# Side-chain substitutions in a nanobody modelled against a DUF982 protein

A single valine on a helix of the target, a DUF982 domain-containing protein from Alphaproteobacteria, is the point where the CDR2 and CDR3 loops of the starting nanobody converge. The sequence shown may be just one domain of that protein. All structures here are computed, and each effect described reflects how a predicted interface is rated, with nothing measured.

Target sequence: MTDTTRSRDPHDPKGLIREAFRIEGISPEECRSIFVDWALSLAAADPRPALGALLARHADAPAGHPMIAVLREGLADEPAPRRRGGRAARVPGG

Starting nanobody: QVQLQESGGGLVQAGGSLRLSCAASGRTFSLKAMGWFRQAPGKEREFVTAIYLDLDITNYADSVKGRFTISRDNAKNTAYLQMNSLKPEDTAVYYCAGARGYYVKREEYYAYWGQGTQVTVSS

Residues are numbered sequentially along each chain, without an antibody numbering scheme. Each round makes one substitution in the incumbent, the best design up to that point, and is judged against it.

## 1. Lys32 to His

The nanobody's Lys32, in CDR1, forms a salt bridge with the target's Glu73. With histidine in its place, the design comes out behind in the prediction. His32 still reaches Glu73, but through a hydrogen bond, and the nanobody settles differently on the target. Histidine is shorter and mostly uncharged, so the loss of a full charge pair is the likely cost.

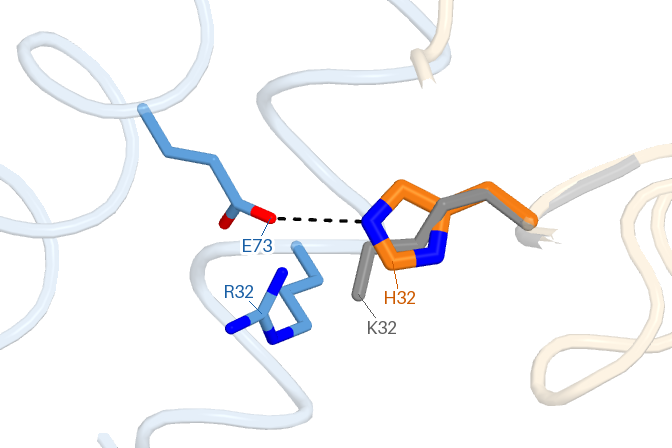
Lys32 to His near target Arg32 and Glu73, with the old side chain in gray, the new one in orange and target residues in blue. Only one of the repeated predictions is pictured each time, with dashes for its possible hydrogen bonds; the text follows the consensus of the predictions, so the two can differ.

## 2. Tyr52 to Asn

In CDR2, Tyr52 lies against the target's Val36 and Leu40. The asparagine variant is predicted to bind far more weakly, and the model cannot place it reliably. A polar amide is probably a poor partner for these aliphatic side chains, which offer it no hydrogen bonds.

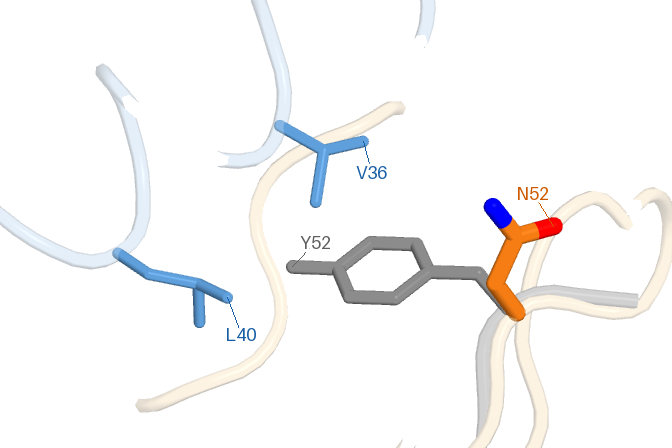
Tyr52 to Asn beside target Val36 and Leu40, with the variant superimposed on the earlier pose.

## 3. Tyr109 to Met

Tyr109 of CDR3 spans the target's Pro47 and the loop stretch of Asp77, Glu78 and Pro79. Methionine here falls far behind in the prediction, leaving no dependable arrangement of the complex. Aromatic rings stack well against proline, and a flexible chain may be unable to supply that broad, flat surface.

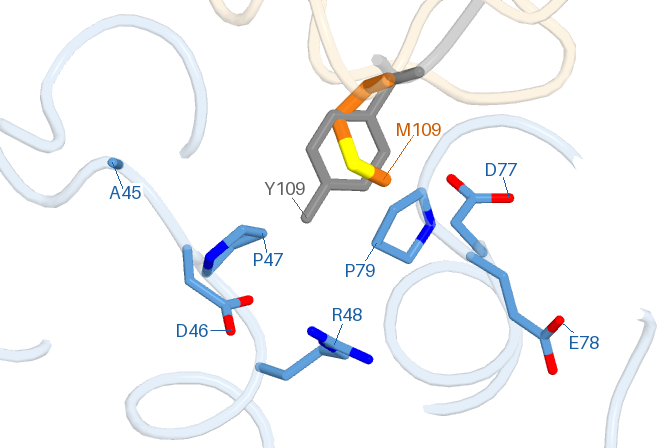
Tyr109 to Met among target residues including Pro47, Asp77, Glu78 and Pro79.

## 4. Lys105 to Tyr

Lys105, also in CDR3, rests on the target's Leu40 and hydrogen-bonds to its backbone. Predicted binding is much weaker with tyrosine, and the docking becomes uncertain. Lysine can lay its carbon chain along a leucine while its amine reaches a backbone carbonyl, a combination that a rigid ring presumably cannot reproduce.

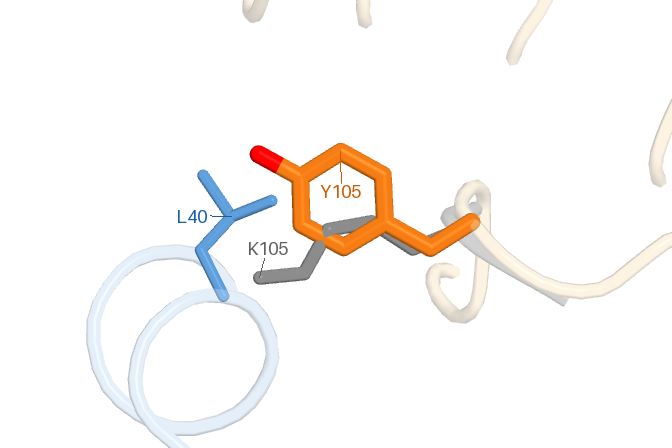
Lys105 to Tyr at target Leu40, with the variant overlaid on the earlier pose.

## 5. Glu108 to Lys

Glu108 of CDR3 touches the target's Pro79, shares a backbone hydrogen bond with Ala80 and forms a salt bridge with Arg82. The charge reversal is predicted to bind more weakly. Lys108 keeps the Pro79 and Ala80 contacts but loses the salt bridge. Elsewhere, the nanobody's Ile57 gains target Ser33, while Tyr109 loses Pro47 and Asp77. Both the missing charge pair and the loosened tyrosine may contribute.

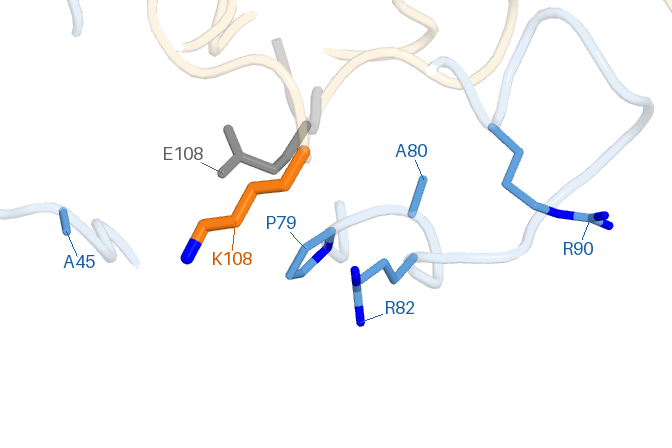
Glu108 to Lys near target Pro79, Ala80, Arg82 and Arg90.

## 6. Tyr102 to Arg

From CDR3, Tyr102 covers the target's helical residues Arg32, Phe35 and Val36. Arginine puts the design well behind in the prediction, by a large margin and without a trustworthy bound structure. The likely problem is that a positive charge replaces a ring on a largely nonpolar patch bordered by another arginine.

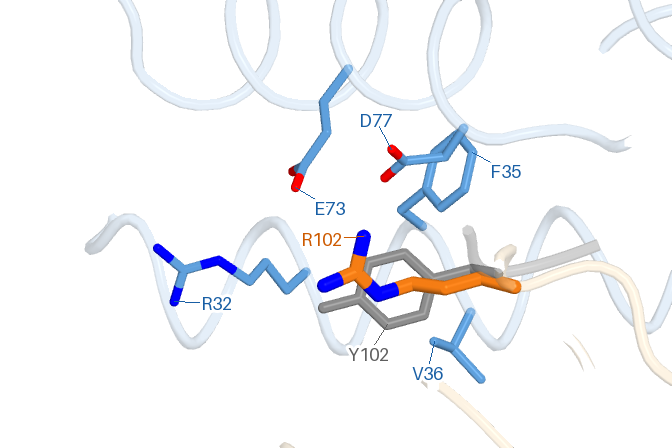
Tyr102 to Arg beside target Arg32, Phe35 and Val36, with Glu73 and Asp77 also drawn.

## 7. Tyr103 to Val

The next CDR3 residue, Tyr103, contacts the target's Ala39 and Pro47. The valine variant is predicted to bind far more weakly, and its position on the target is unresolved. Valine retains nonpolar character, but probably lacks the reach and flat face needed to fill this space.

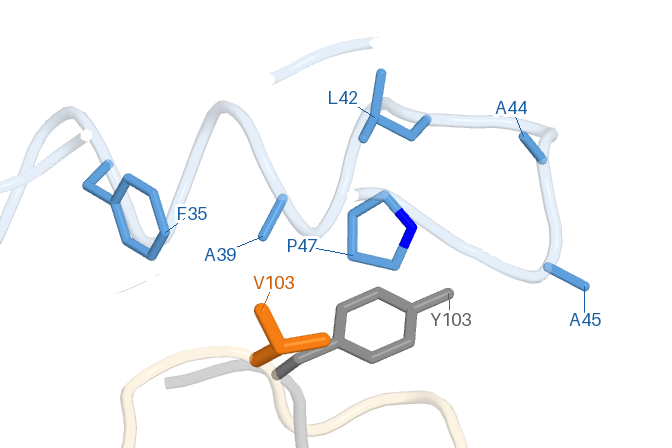
Tyr103 to Val among target residues including Phe35, Ala39 and Pro47.

## 8. Tyr109 to Arg

This round returns to the nanobody's Tyr109, which lies across target Pro47, Asp77, Glu78 and Pro79. Arginine comes out far behind in the prediction, with no reliable complex to inspect. The acidic neighbours might seem to invite a positive charge, but this result and the methionine one together suggest that the tyrosine ring matters more.

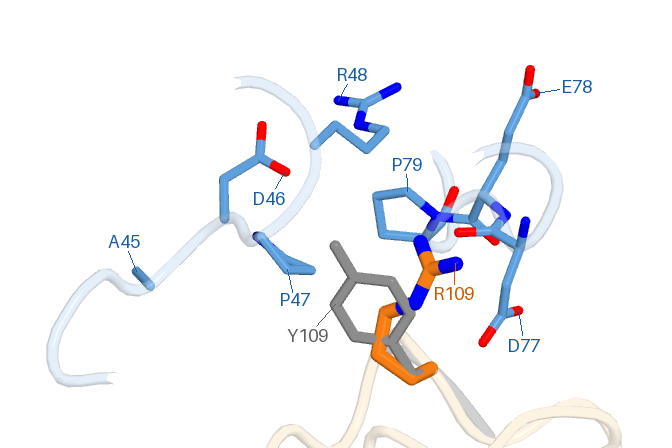
Tyr109 to Arg near target Pro47, Asp77, Glu78 and Pro79, with the variant superimposed on the earlier pose.

## 9. Tyr52 to Val

The nanobody's Tyr52, in contact with target Val36 and Leu40, is now replaced by valine. This design is predicted to bind more tightly and becomes the incumbent.

Val52 touches only Val36, and the nanobody repositions. In CDR2, Leu55 gains target Glu29 and Ile57 gains Ser33, although Lys105 gives up its hydrogen bond to the Leu40 backbone. A smaller side chain may let CDR2 sit better along the helix. The contrast with asparagine suggests that it must also be nonpolar.

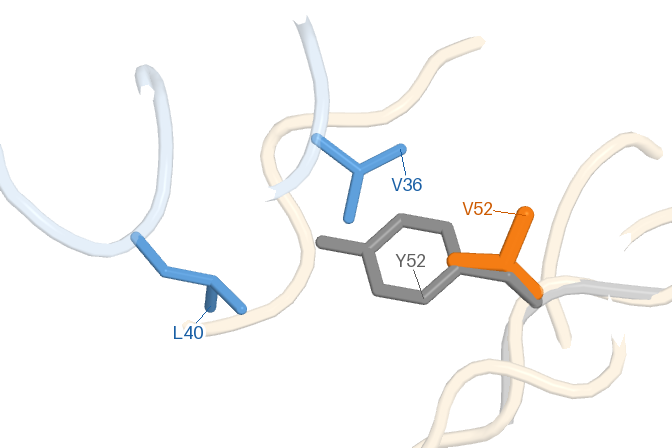
Tyr52 to Val beside target Val36 and Leu40.

## 10. Val104 to His

Val104 in CDR3 only grazes the target's Leu40. Histidine is predicted to weaken binding greatly, and the model finds no convincing placement. So marginal a contact does not explain the loss, though a larger, polar ring could disturb the shape of the loop.

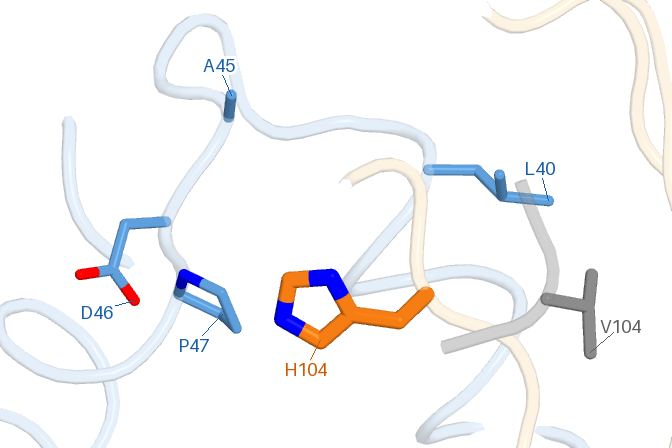
Val104 to His near target Leu40, Ala45, Asp46 and Pro47.

## 11. Asn59 to Thr

Asn59 of CDR2 sits against the target's Leu40. With threonine, the design comes out about level in the prediction, and the incumbent keeps its asparagine. Thr59 maintains the Leu40 contact, while the nanobody's Leu55 slips away from Glu29. The position appears to accept either small polar residue.

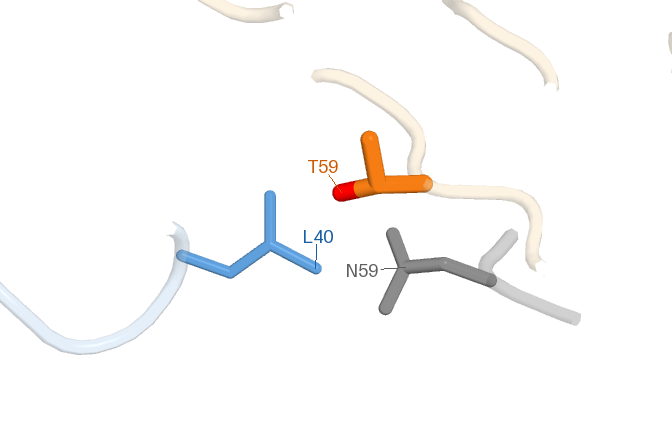
Asn59 to Thr next to target Leu40.

## 12. Tyr103 to Leu

Leucine is substituted for the nanobody's Tyr103, the ring against target Ala39 and Pro47. The prediction places it far behind and gives no dependable binding geometry. Since leucine is longer than valine yet also fares badly, aliphatic bulk seems insufficient. The ring, its hydroxyl or both are probably needed.

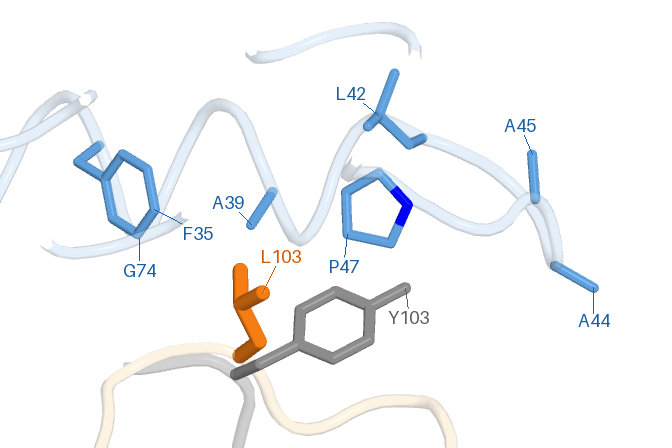
Tyr103 to Leu among target residues including Phe35, Ala39, Pro47 and Gly74.

## 13. Asn59 to Trp

Asn59, the CDR2 residue beside target Leu40, is changed to tryptophan. The variant is predicted to bind much more weakly. Trp59 still meets Leu40, but the nanobody moves and its Ile57 loses contact with target Val36. Where threonine fits, an indole is probably too large and pushes its neighbour out of place.

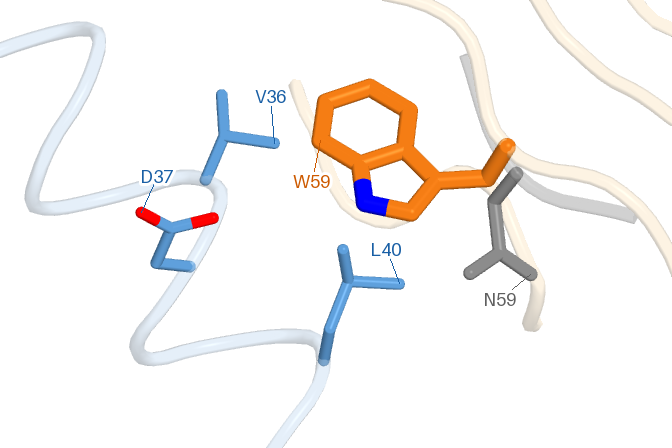
Asn59 to Trp near target Val36, Asp37 and Leu40.

## 14. Tyr102 to Val

Valine takes the place of the nanobody's Tyr102, which lies over target Arg32, Phe35 and Val36. It comes out far behind in the prediction, and the bound arrangement is uncertain. Valine avoids the charge that arginine brings, but is probably too short to cover this stretch of helix.

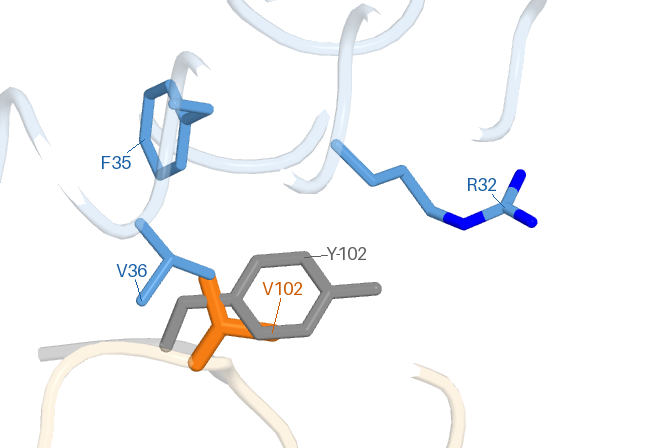
Tyr102 to Val beside target Arg32, Phe35 and Val36, with the variant overlaid on the earlier pose.

## 15. Leu55 to Gln

In the incumbent, Leu55 of CDR2 leans on the target's Glu29 and Arg32. Glutamine is predicted to bind more weakly. Gln55 instead contacts and hydrogen-bonds to Ser33, which the nanobody's Ile57 no longer touches, and Lys105 regains its bond to the Leu40 backbone. These hydrogen bonds apparently do not repay the lost packing. Even charged residues have carbon stems that a leucine can cover.

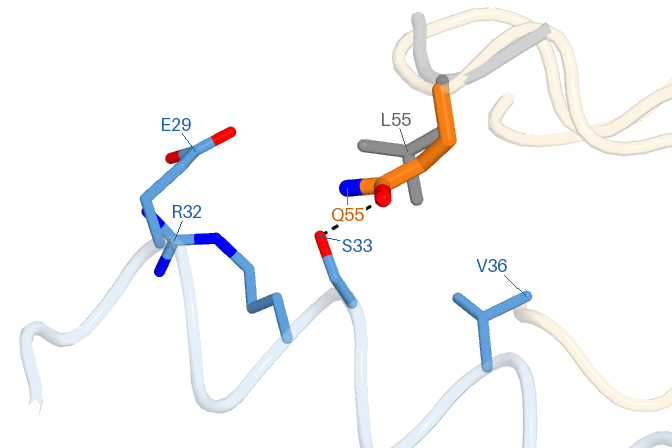
Leu55 to Gln near target Glu29, Arg32, Ser33 and Val36, with the old binder superimposed on the new pose.

## 16. Arg106 to Tyr

Arg106 of CDR3 touches Ala45, in a loop of the target. With tyrosine, the design comes out ahead in the prediction and becomes the incumbent, now carrying both Val52 and Tyr106.

Tyr106 keeps Ala45, adds Pro47 and hydrogen-bonds to the backbone of Ala44. The neighbouring Lys105 now bonds to the backbones of target Leu40 and Leu42. A ring against proline, together with these backbone bonds, plausibly seats CDR3 more firmly, even though the nanobody's Glu108 comes near the similarly charged Asp46 of the target.

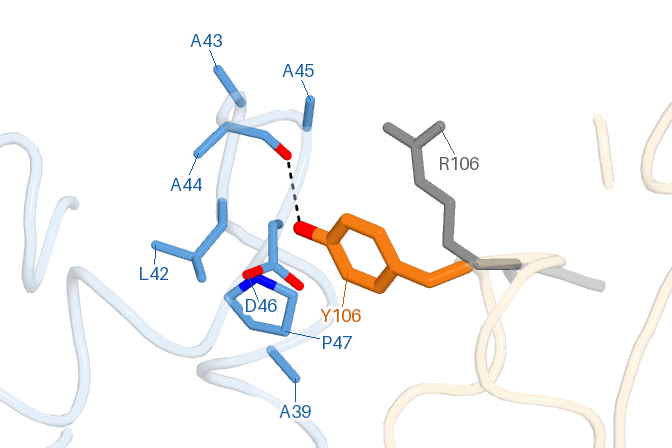
Arg106 to Tyr along the target segment that includes Leu42, Ala44, Ala45 and Pro47.

## 17. Tyr102 to Asn

The nanobody's Tyr102, still against target Arg32, Phe35 and Val36, is changed to asparagine. Predicted binding is far weaker. Asn102 retains only Phe35. Elsewhere, target Arg90 pairs with the nanobody's Glu107 but also approaches its Arg45, and Glu108 moves away from target Asp46. As with arginine and valine, the likely cost is the loss of a broad aromatic cover for the helix.

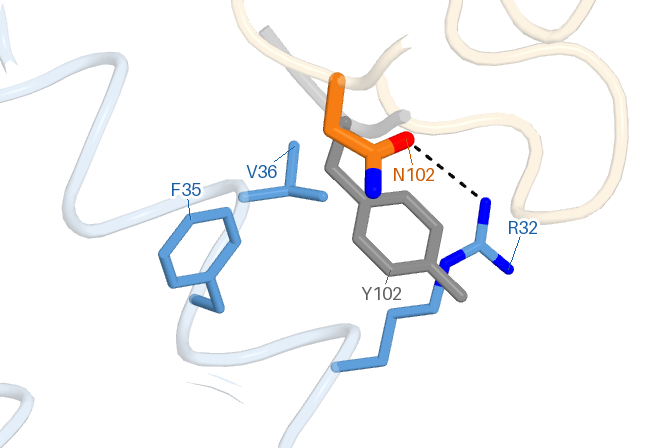
Tyr102 to Asn beside target Arg32, Phe35 and Val36.

## 18. Val52 to Tyr

Val52, which touches target Val36, reverts to the starting tyrosine while Tyr106 stays. The reversion comes out far behind in the prediction. Tyr52 contacts Val36 without recovering Leu40, and the nanobody's Glu108 leaves the vicinity of target Asp46. These contacts do not account for so large a drop, but the comparison shows that the predicted benefit of valine persists alongside Tyr106.

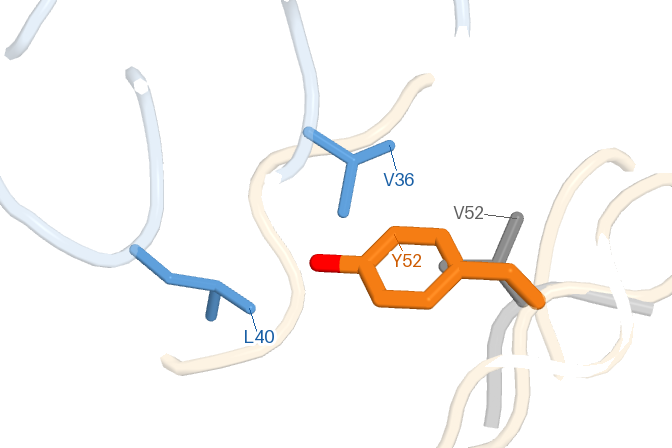
Val52 to Tyr beside target Val36 and Leu40.

## The final design and what the target favors

The best design overall is that of round 16, combining Tyr52 to Val with Arg106 to Tyr. It is predicted to bind far more tightly than the starting nanobody, and its interface is modelled with confidence.

Final nanobody: QVQLQESGGGLVQAGGSLRLSCAASGRTFSLKAMGWFRQAPGKEREFVTAIVLDLDITNYADSVKGRFTISRDNAKNTAYLQMNSLKPEDTAVYYCAGARGYYVKYEEYYAYWGQGTQVTVSS

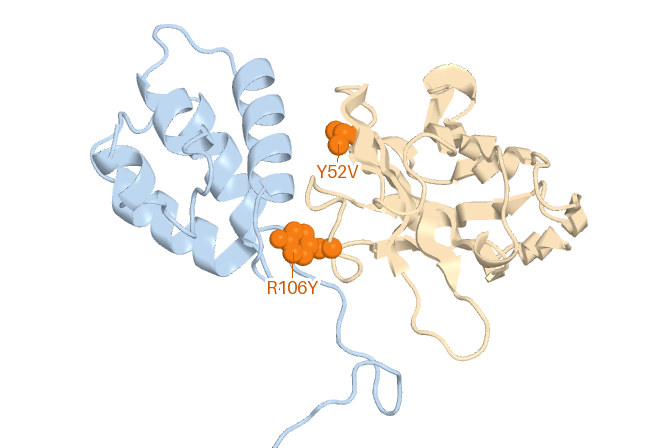
The whole final complex, with the target in pale blue, the nanobody in pale orange and the side chains that differ from the start as orange spheres.

The predictions favor an interface carried by CDR3 tyrosines. Tyr102 covers target Arg32, Phe35 and Val36. Tyr103 lies among Phe35, Ala39, Pro47 and Asp77 and bonds to the Gly74 backbone. Tyr106 and Tyr109 also gather around Pro47, with Tyr109 extending to Pro79 and hydrogen-bonding to Asp46. Every replacement tried at nanobody positions 102, 103 and 109 is predicted to be very costly, although other aromatics remain untested.

Along the helix bearing Val36 and Leu40, the predictions favor a compact CDR2, with a small nonpolar residue at 52, leucine at 55 and a small residue such as asparagine or threonine at 59. They also favor Lys32 opposite target Glu73, Lys105 reaching the Leu40 and Leu42 backbones, and valine at 104. Glutamate is preferred to lysine at 108, though its salt bridge to Arg82 is absent from the final model. On this evidence, the changes to avoid are stripping the CDR3 rings, adding bulk at 52, 59 or 104, putting a ring at 105, and trading the nonpolar contacts at 52 or 55 for polar amides.